The target is a DUF995 domain-containing protein from an unclassified Mesorhizobium.

Target sequence: MTTLSTAGFDPLPNDALKTLIVGKVLHLGKGNSVATYFADGKYDSVGTKDHSTGTYAFEGDKVCVHFMAGPTRKGSWCGQIAMIGTDYWLIATNGDRWKVKSITPLAEPAPKPS

Starting nanobody, numbered sequentially along the chain: QVQLQESGGGLVQAGGSLRLSCTVSGRTLDDSTLGWFRQAAGKGREFVAAMVWVVGYTYHTDSVKGRFTISKDSAKNTMYLQMNSLKPEDTAVYYCAHGYRPTPLRRESDFNNWGQGTQVTVSS

Structure prediction before any mutation:
Amino acid sequence: MTTLSTAGFDPLPNDALKTLIVGKVLHLGKGNSVATYFADGKYDSVGTKDHSTGTYAFEGDKVCVHFMAGPTRKGSWCGQIAMIGTDYWLIATNGDRWKVKSITPLAEPAPKPS
Amino acid sequence: QVQLQESGGGLVQAGGSLRLSCTVSGRTLDDSTLGWFRQAAGKGREFVAAMVWVVGYTYHTDSVKGRFTISKDSAKNTMYLQMNSLKPEDTAVYYCAHGYRPTPLRRESDFNNWGQGTQVTVSS
Repeated sequence: MTTLSTAGFDPLPNDALKTLIVGKVLHLGKGNSVATYFADGKYDSVGTKDHSTGTYAFEGDKVCVHFMAGPTRKGSWCGQIAMIGTDYWLIATNGDRWKVKSITPLAEPAPKPS
Repeated sequence: QVQLQESGGGLVQAGGSLRLSCTVSGRTLDDSTLGWFRQAAGKGREFVAAMVWVVGYTYHTDSVKGRFTISKDSAKNTMYLQMNSLKPEDTAVYYCAHGYRPTPLRRESDFNNWGQGTQVTVSS
């Protein structure tokens, strides 16, 4: 039942976590997905067959996502990011984990007022 | 500089099929969405189908549901639109479009770069 070695597990503190993911696209290995953390607090996740949306906020050294649409609609998820070896990993409180393959800045057009 | 080249348009009878291709150069597509729009004579461009490239998530407008399929060949940086059961109403110039966000984009204004278009004509 060991999915990830805890030797060397050192989750990012709040400030480092915010710097790493706010305004960014995370390319995740598990499930081959992308997660977008918009600067305005909106969240988007796209997998091969799934599209989820919601909001995110920080609770200490965790990022928590509250889903509003998609397969886990009205659910929530919290996790931490840690460097393990040479890679960042996103590690949920329920034990699920995703290798962060890359992180890129989000190029967003300005939203159109409605 | 992102460049898009469409091909595969032509004249086909109603009920027939065509396969459009869009080859993209000038940028890796990991943070991109590619789409197909079409413009019938005298009308604005309308959304047809799109793909969030890196994950292969596809979506389309309701009027082409079950008839059009979008796919890719990652090695060739090429997106395809397989159009089956074509109707005269599908007659239009079809444009490939590129957007810089890996999210499901639909609006014409969400896309930043466009191909020159390829004519599809469906006769009755």

All structures and binding outcomes here are predictions from computer-modelled interfaces, not measurements.

## Round 1: Tyr100Ser and Thr103Lys

Do Tyr100Ser and Thr103Lys, in the binder's CDR3 loop, improve on the starting design?

Result: No, they are predicted to be a large step backward. In the starting design, Tyr100 grazes target Ala107 and Thr103 rests against target Asp44. Lysine might seem a natural partner for that aspartate, yet the variant cannot be placed reliably on the target. Neither substitution can be blamed alone.

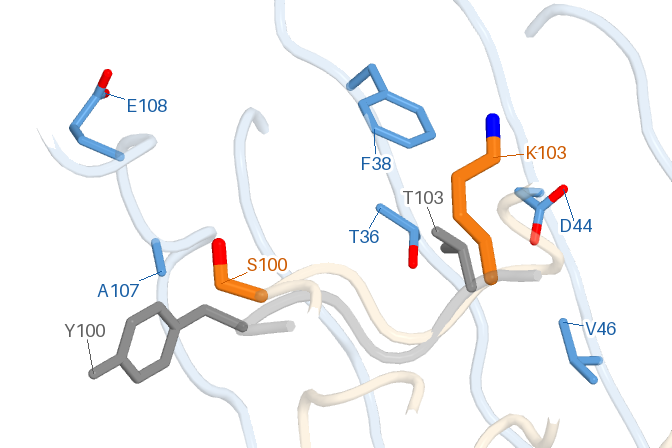
Thr103Lys and Tyr100Ser near target Asp44 and Ala107, with old side chains gray, new ones orange and target residues blue. Throughout, dashed lines are the polar contacts of just the one model drawn; only those that persist from model to model count as bonds in the text.

## Round 2: Asp31Gly and Pro104Tyr

If the budget covers only variants that improve binding, does Asp31Gly in CDR1 with Pro104Tyr in CDR3 qualify?

Result: It doesn't; predicted binding goes down. Asp31 hydrogen-bonds to target His27 and Thr104, while binder Pro104 lies against target Val46 and His51. Glycine removes a polar side chain and tyrosine replaces a compact ring with a bulky one. Either could explain why no convincing complex emerges.

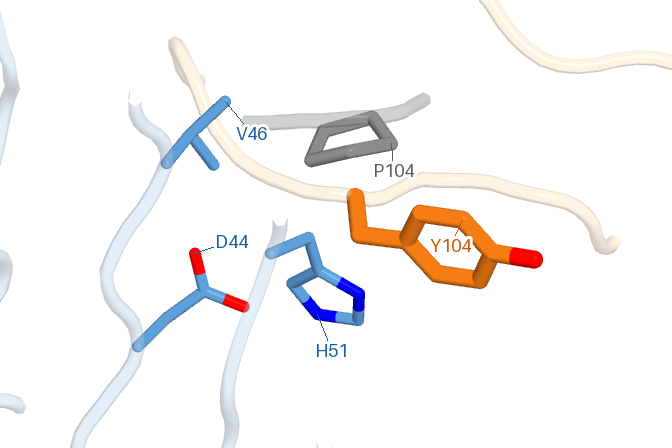
Pro104Tyr beside target Asp44, Val46 and His51.

## Round 3: Tyr57Lys

Does Tyr57Lys, in CDR2, bind less well than the running best?

Result: Yes, far less well in the prediction. Tyr57 spreads across target Val46, Thr48, Lys49, Asp50 and His51, whereas the lysine variant has no dependable binding position. A flexible, positive chain is probably a poor stand-in for a broad ring, especially beside target Lys49.

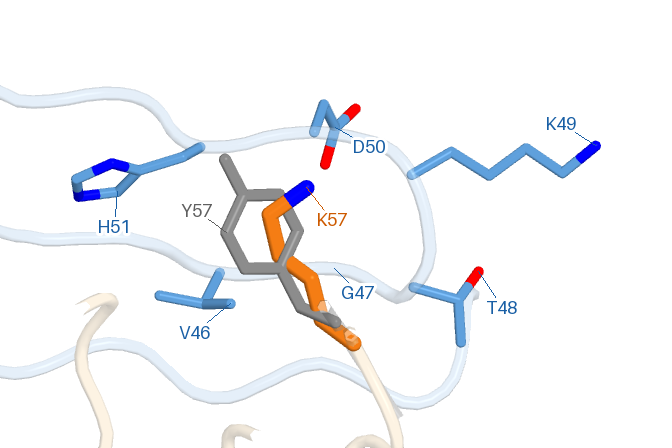
Tyr57Lys against the target stretch from Val46 to His51.

## Round 4: Tyr57Trp

Is Tyr57Trp, at the same CDR2 position, a gain or a loss for binding?

Result: Seemingly a large loss, as modelled. Tryptophan is also aromatic, but the fit that tyrosine makes along target Val46 to His51 gives way to an uncertain placement. Aromatic character alone appears insufficient, and the double ring may be too large.

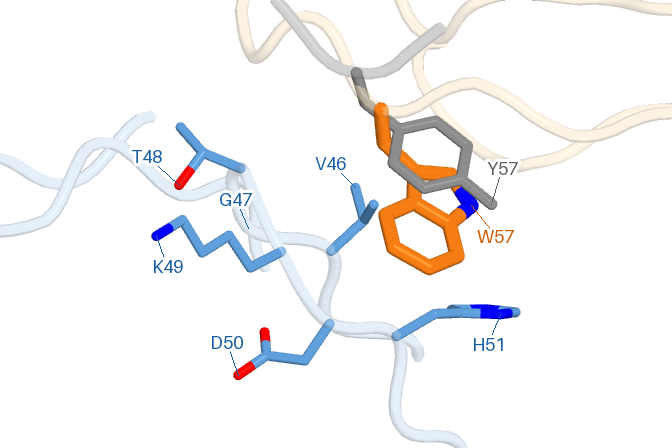
Tyr57Trp with target residues Val46 to His51.

## Round 5: Asp30Leu and Pro104Gln

Is Asp30Leu in CDR1 with Pro104Gln in CDR3 an improvement over the running best?

Result: No, it is a computed step backward. Asp30 brushes target His27, while Leu30 finds no lasting partner. Gln104 stays against target His51 and adds a hydrogen bond to it, but gives up proline's contact with target Val46.

Elsewhere, binder Val54 gains contact with target His27 and Val34, and binder Val55 with Val34. However, hydrogen bonds vanish from binder Asp31 to target His27 and Thr104, and from the Val55 backbone to target Thr48. These losses may outweigh the gains.

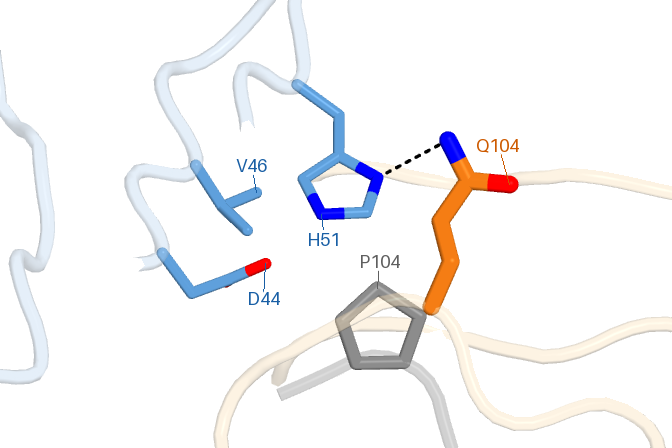
Pro104Gln near target Asp44, Val46 and His51.

## Round 6: Thr28Ser

With room only for better binders, does Thr28Ser in CDR1 qualify?

Result: It qualifies; predicted binding goes up. Serine keeps the hydroxyl and drops a methyl group. Neither residue touches the target consistently, so the contacts do not explain the gain. Thr28Ser is carried forward in the new running best.

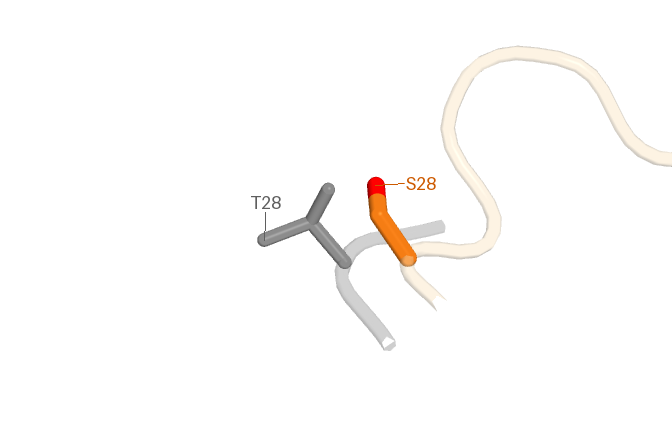
Thr28Ser, with no target residue close enough to draw.

## Round 7: Phe111Tyr and Asn112Tyr

Does the variant with Phe111Tyr and Asn112Tyr, in CDR3, bind less well than the running best?

Result: No, it is predicted to bind better. Beforehand, binder Phe111 only skims target Lys112, and binder Asn112 skims target Pro111 and Lys112. Now Tyr111 makes a backbone hydrogen bond to that lysine, and Tyr112 lies against it and target Pro109. Aromatic rings suit the hydrocarbon surfaces of proline and lysine, which may help here.

Binder Tyr100 also gains contact with target Pro109, and binder Ser109 a backbone hydrogen bond to target Lys112, although binder Pro104 leaves target Val46. The credit cannot be divided, and both substitutions join the running best.

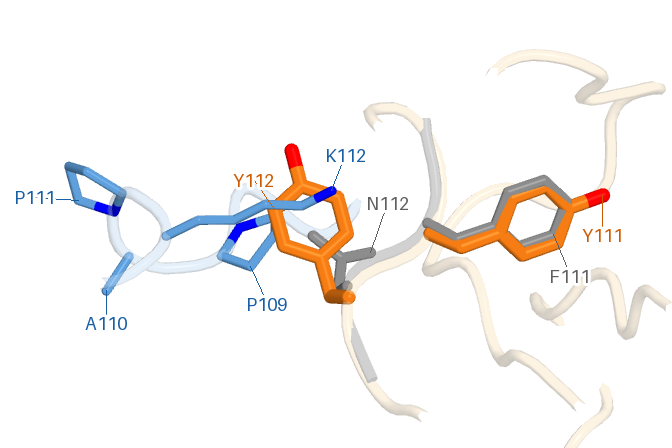
Asn112Tyr and Phe111Tyr beside target Pro109, Ala110, Pro111 and Lys112.

## Round 8: Thr103Leu and Pro104Val

Would you call Thr103Leu with Pro104Val, both in CDR3, a gain or a loss?

Result: A heavy loss, by the prediction. Thr103 sits against target Asp44 and Pro104 against target His51, but the variant yields no trustworthy arrangement. Losing threonine's polarity or proline's backbone restraint could matter, and this pair does not separate them.

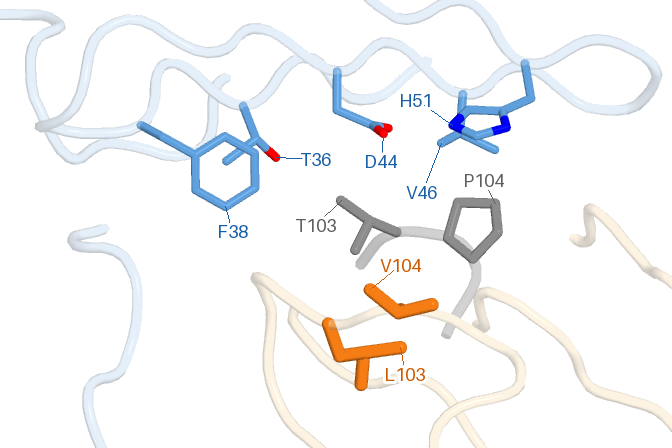
Pro104Val and Thr103Leu laid onto the earlier design's pose, near target Phe38, Asp44 and His51.

## Round 9: Tyr100Arg

Does Tyr100Arg, in CDR3, improve on the running best?

Result: No, modelled binding steps backward. Tyr100 covers target Ala107 and Pro109, whereas arginine only just reaches Ala107. This nonpolar patch probably prefers a ring to a charged chain.

Binder Arg101 gains contact with target Leu106, and binder Tyr112 with target Ala110 and Pro111. Against that, binder Val54 leaves target His27 and Val34, and binder Ser109 loses its hydrogen bond to target Lys112.

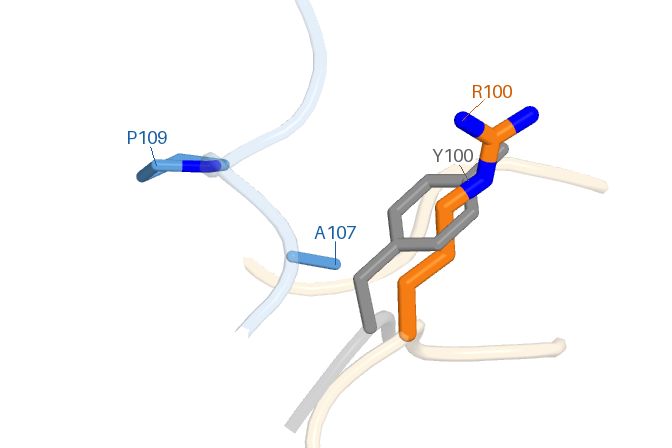
Tyr100Arg next to target Ala107 and Pro109.

## Round 10: Tyr57Phe

Does Tyr57Phe, in CDR2, earn a place in a budget reserved for improvements?

Result: It doesn't; predicted binding falls sharply. Only the hydroxyl is removed from the ring lying along target Val46 to His51, yet the complex becomes uncertain. No hydrogen bond is seen for that hydroxyl, so the contacts leave the size of the loss unexplained.

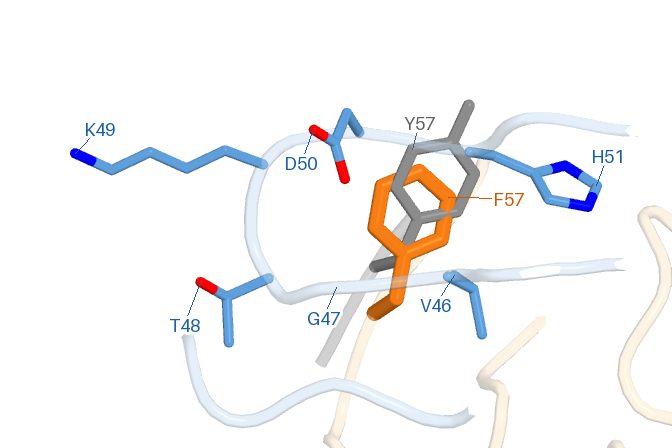
Tyr57Phe alongside target Val46 to His51.

## Round 11: Pro104Val

Does Pro104Val alone bind less well than the running best?

Result: Yes, it is expected to bind much less well. Proline meets target His51, while valine leaves the binder without a clear placement. The two are similar in size, which suggests that proline's ring shape or its restraint of CDR3 matters.

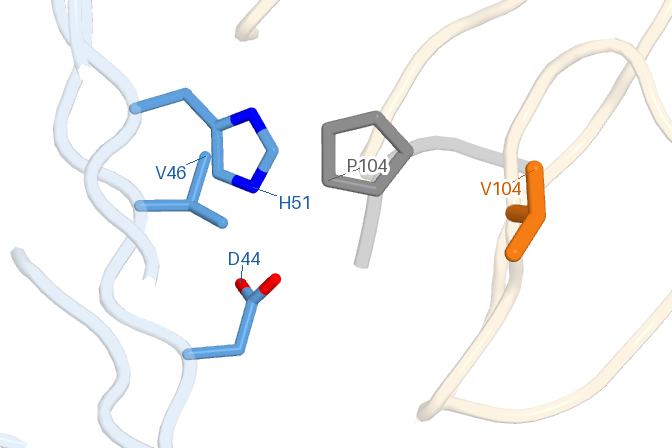
Pro104Val overlaid on the earlier design's pose, with target Asp44, Val46 and His51.

## Round 12: Tyr57Phe and Tyr100Arg

Is combining Tyr57Phe with Tyr100Arg a gain or a loss?

Result: Seemingly a large loss in computed binding. The two tyrosines serve separate target patches, Val46 to His51 and Ala107 with Pro109, and no reliable complex is found without them. Each substitution is unfavorable alone, and neither rescues the other.

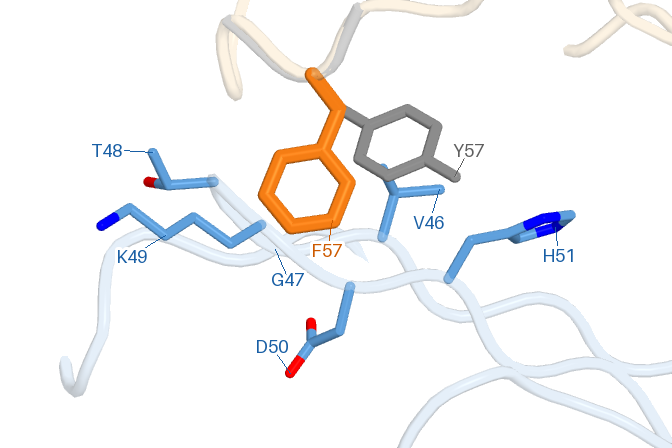
Tyr57Phe laid onto the earlier design's pose, beside target Val46 to His51.

## Round 13: Tyr57Phe and Thr103Leu

Is Tyr57Phe with Thr103Leu an improvement over the running best?

Result: No, the prediction is a step backward. Phe57 touches the same target residues as tyrosine, and Leu103 keeps target Asp44 while reaching target Phe38. That nonpolar contact may be why the loss is milder than with Tyr57Phe alone. Still, preserving contacts does not guarantee preserving predicted affinity.

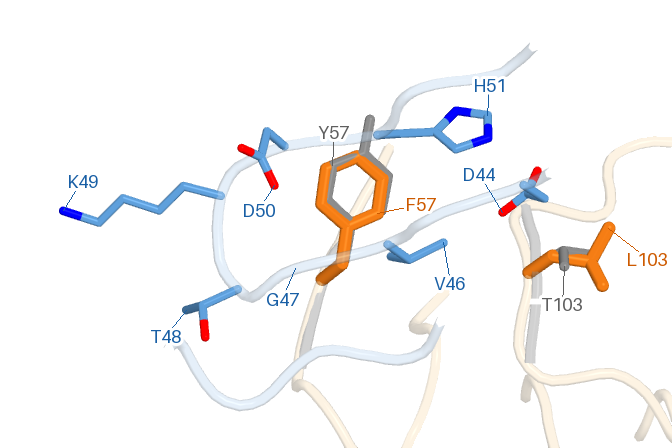
Tyr57Phe and Thr103Leu with target Asp44 and Val46 to His51.

## Round 14: Asp31Asn

If only improved binders are funded, does Asp31Asn in CDR1 qualify?

Result: It doesn't; predicted binding is about flat. Asparagine keeps the hydrogen bonds to target His27 and Thr104 and adds contact with target Val25, so the negative charge seems dispensable.

Binder Tyr100 and Arg101 gain contact with target Glu108, the arginine forming a salt bridge. Meanwhile binder Val54, Tyr100 and Ser109 lose their links to target Val34, Ala107 and Lys112, respectively. The changes may cancel out, and Asp31 stays.

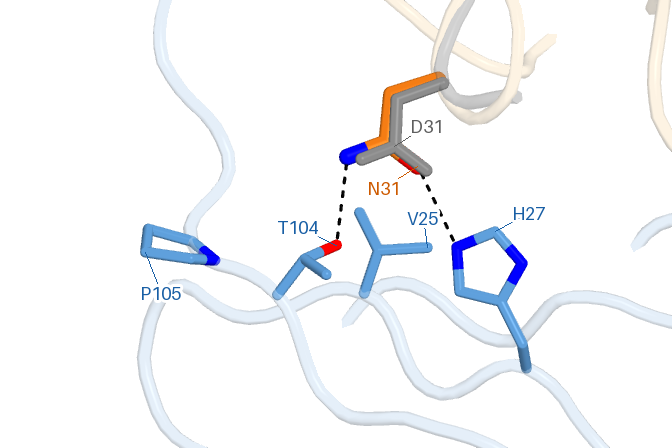
Asp31Asn near target Val25, His27 and Thr104.

## Round 15: Val52Ala

Does Val52Ala, in CDR2, bind less well than the running best?

Result: Yes, far less well as modelled. Binder Val52 makes a hydrophobic contact with target Val46, and the alanine variant cannot be positioned with confidence. A lone methyl group is probably too short to fill that space.

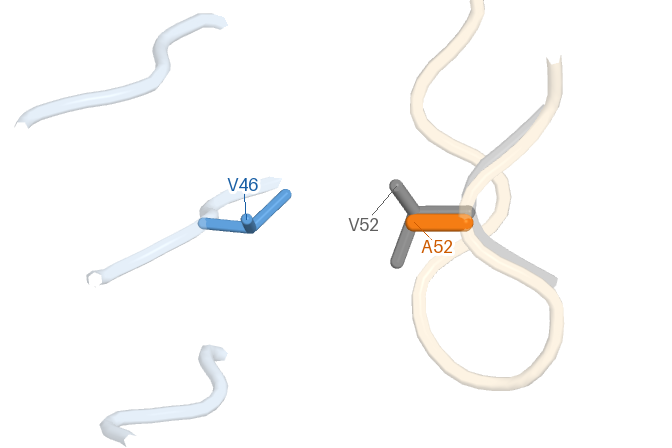
Val52Ala opposite target Val46.

## Round 16: Tyr57Phe and Pro104Val

Would you judge Tyr57Phe with Pro104Val a gain or a loss?

Result: A large predicted loss. In the running best, binder Tyr57 and Pro104 both lean on target His51. Replacing both leaves the binding geometry unresolved, as replacing either alone does.

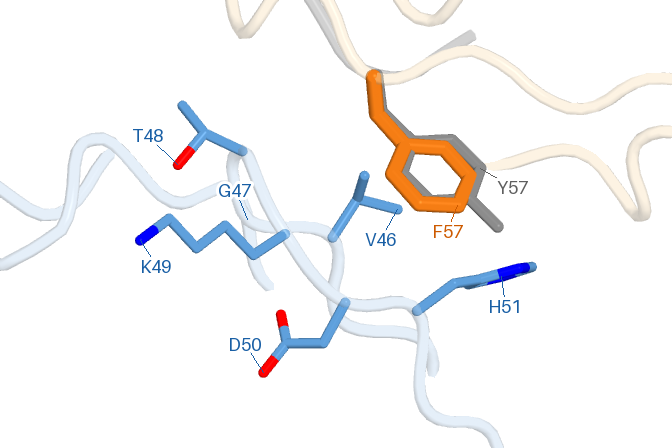
Tyr57Phe facing target residues Val46 to His51.

## Round 17: Tyr100Arg and Pro104Val

Do Tyr100Arg and Pro104Val together improve on the running best?

Result: No, they are a long step backward in the prediction. Tyr100 normally rests on target Ala107 and Pro109, and Pro104 on target His51, but this variant gives no credible complex. Pro104Val could account for that, given its effect alone.

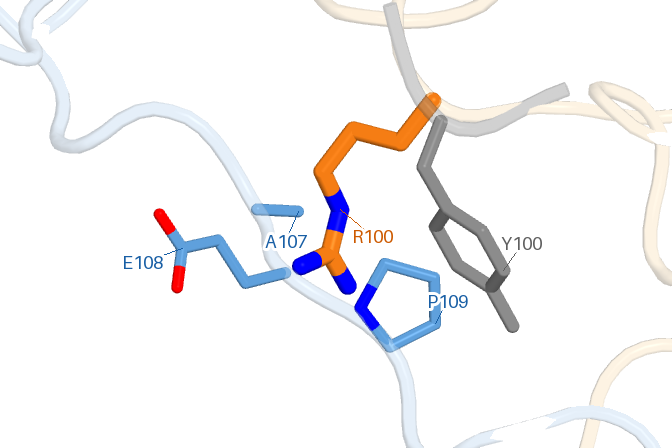
Tyr100Arg overlaid on the earlier design's pose, near target Ala107, Glu108 and Pro109.

## The overall best

The best design comes from round 7 and carries Thr28Ser, Phe111Tyr and Asn112Tyr. It is predicted to bind far better than the start, with moderate confidence in its modelled interface.

Final sequence: QVQLQESGGGLVQAGGSLRLSCTVSGRSLDDSTLGWFRQAAGKGREFVAAMVWVVGYTYHTDSVKGRFTISKDSAKNTMYLQMNSLKPEDTAVYYCAHGYRPTPLRRESDYYNWGQGTQVTVSS

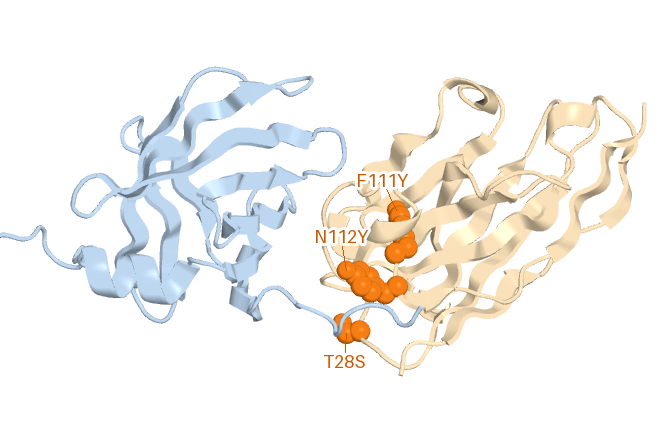
The whole final complex, with the target pale blue, the binder pale orange and side chains that differ from the start as orange spheres.

The predictions favor a CDR2 that fits closely around target Val46 to His51, with tyrosine at binder position 57 and valine at 52. Binder Val54 and Val55 add nonpolar contacts, though neither is tested. In CDR1, they favor a hydrogen-bonding aspartate or asparagine at 31, facing target His27 and Thr104, and serine at 28 for reasons the contacts do not reveal.

In CDR3, they favor proline at 104 against target His51 and tyrosine at 100 against target Ala107 and Pro109. The tyrosine pair at 111 and 112 extends the interface along target Pro109 and Lys112. Threonine is the safer choice at 103, although it is never changed alone.

The substitutions to avoid, by these predictions, are lysine, tryptophan or even phenylalanine at binder position 57, alanine at 52, arginine at 100 and valine at 104.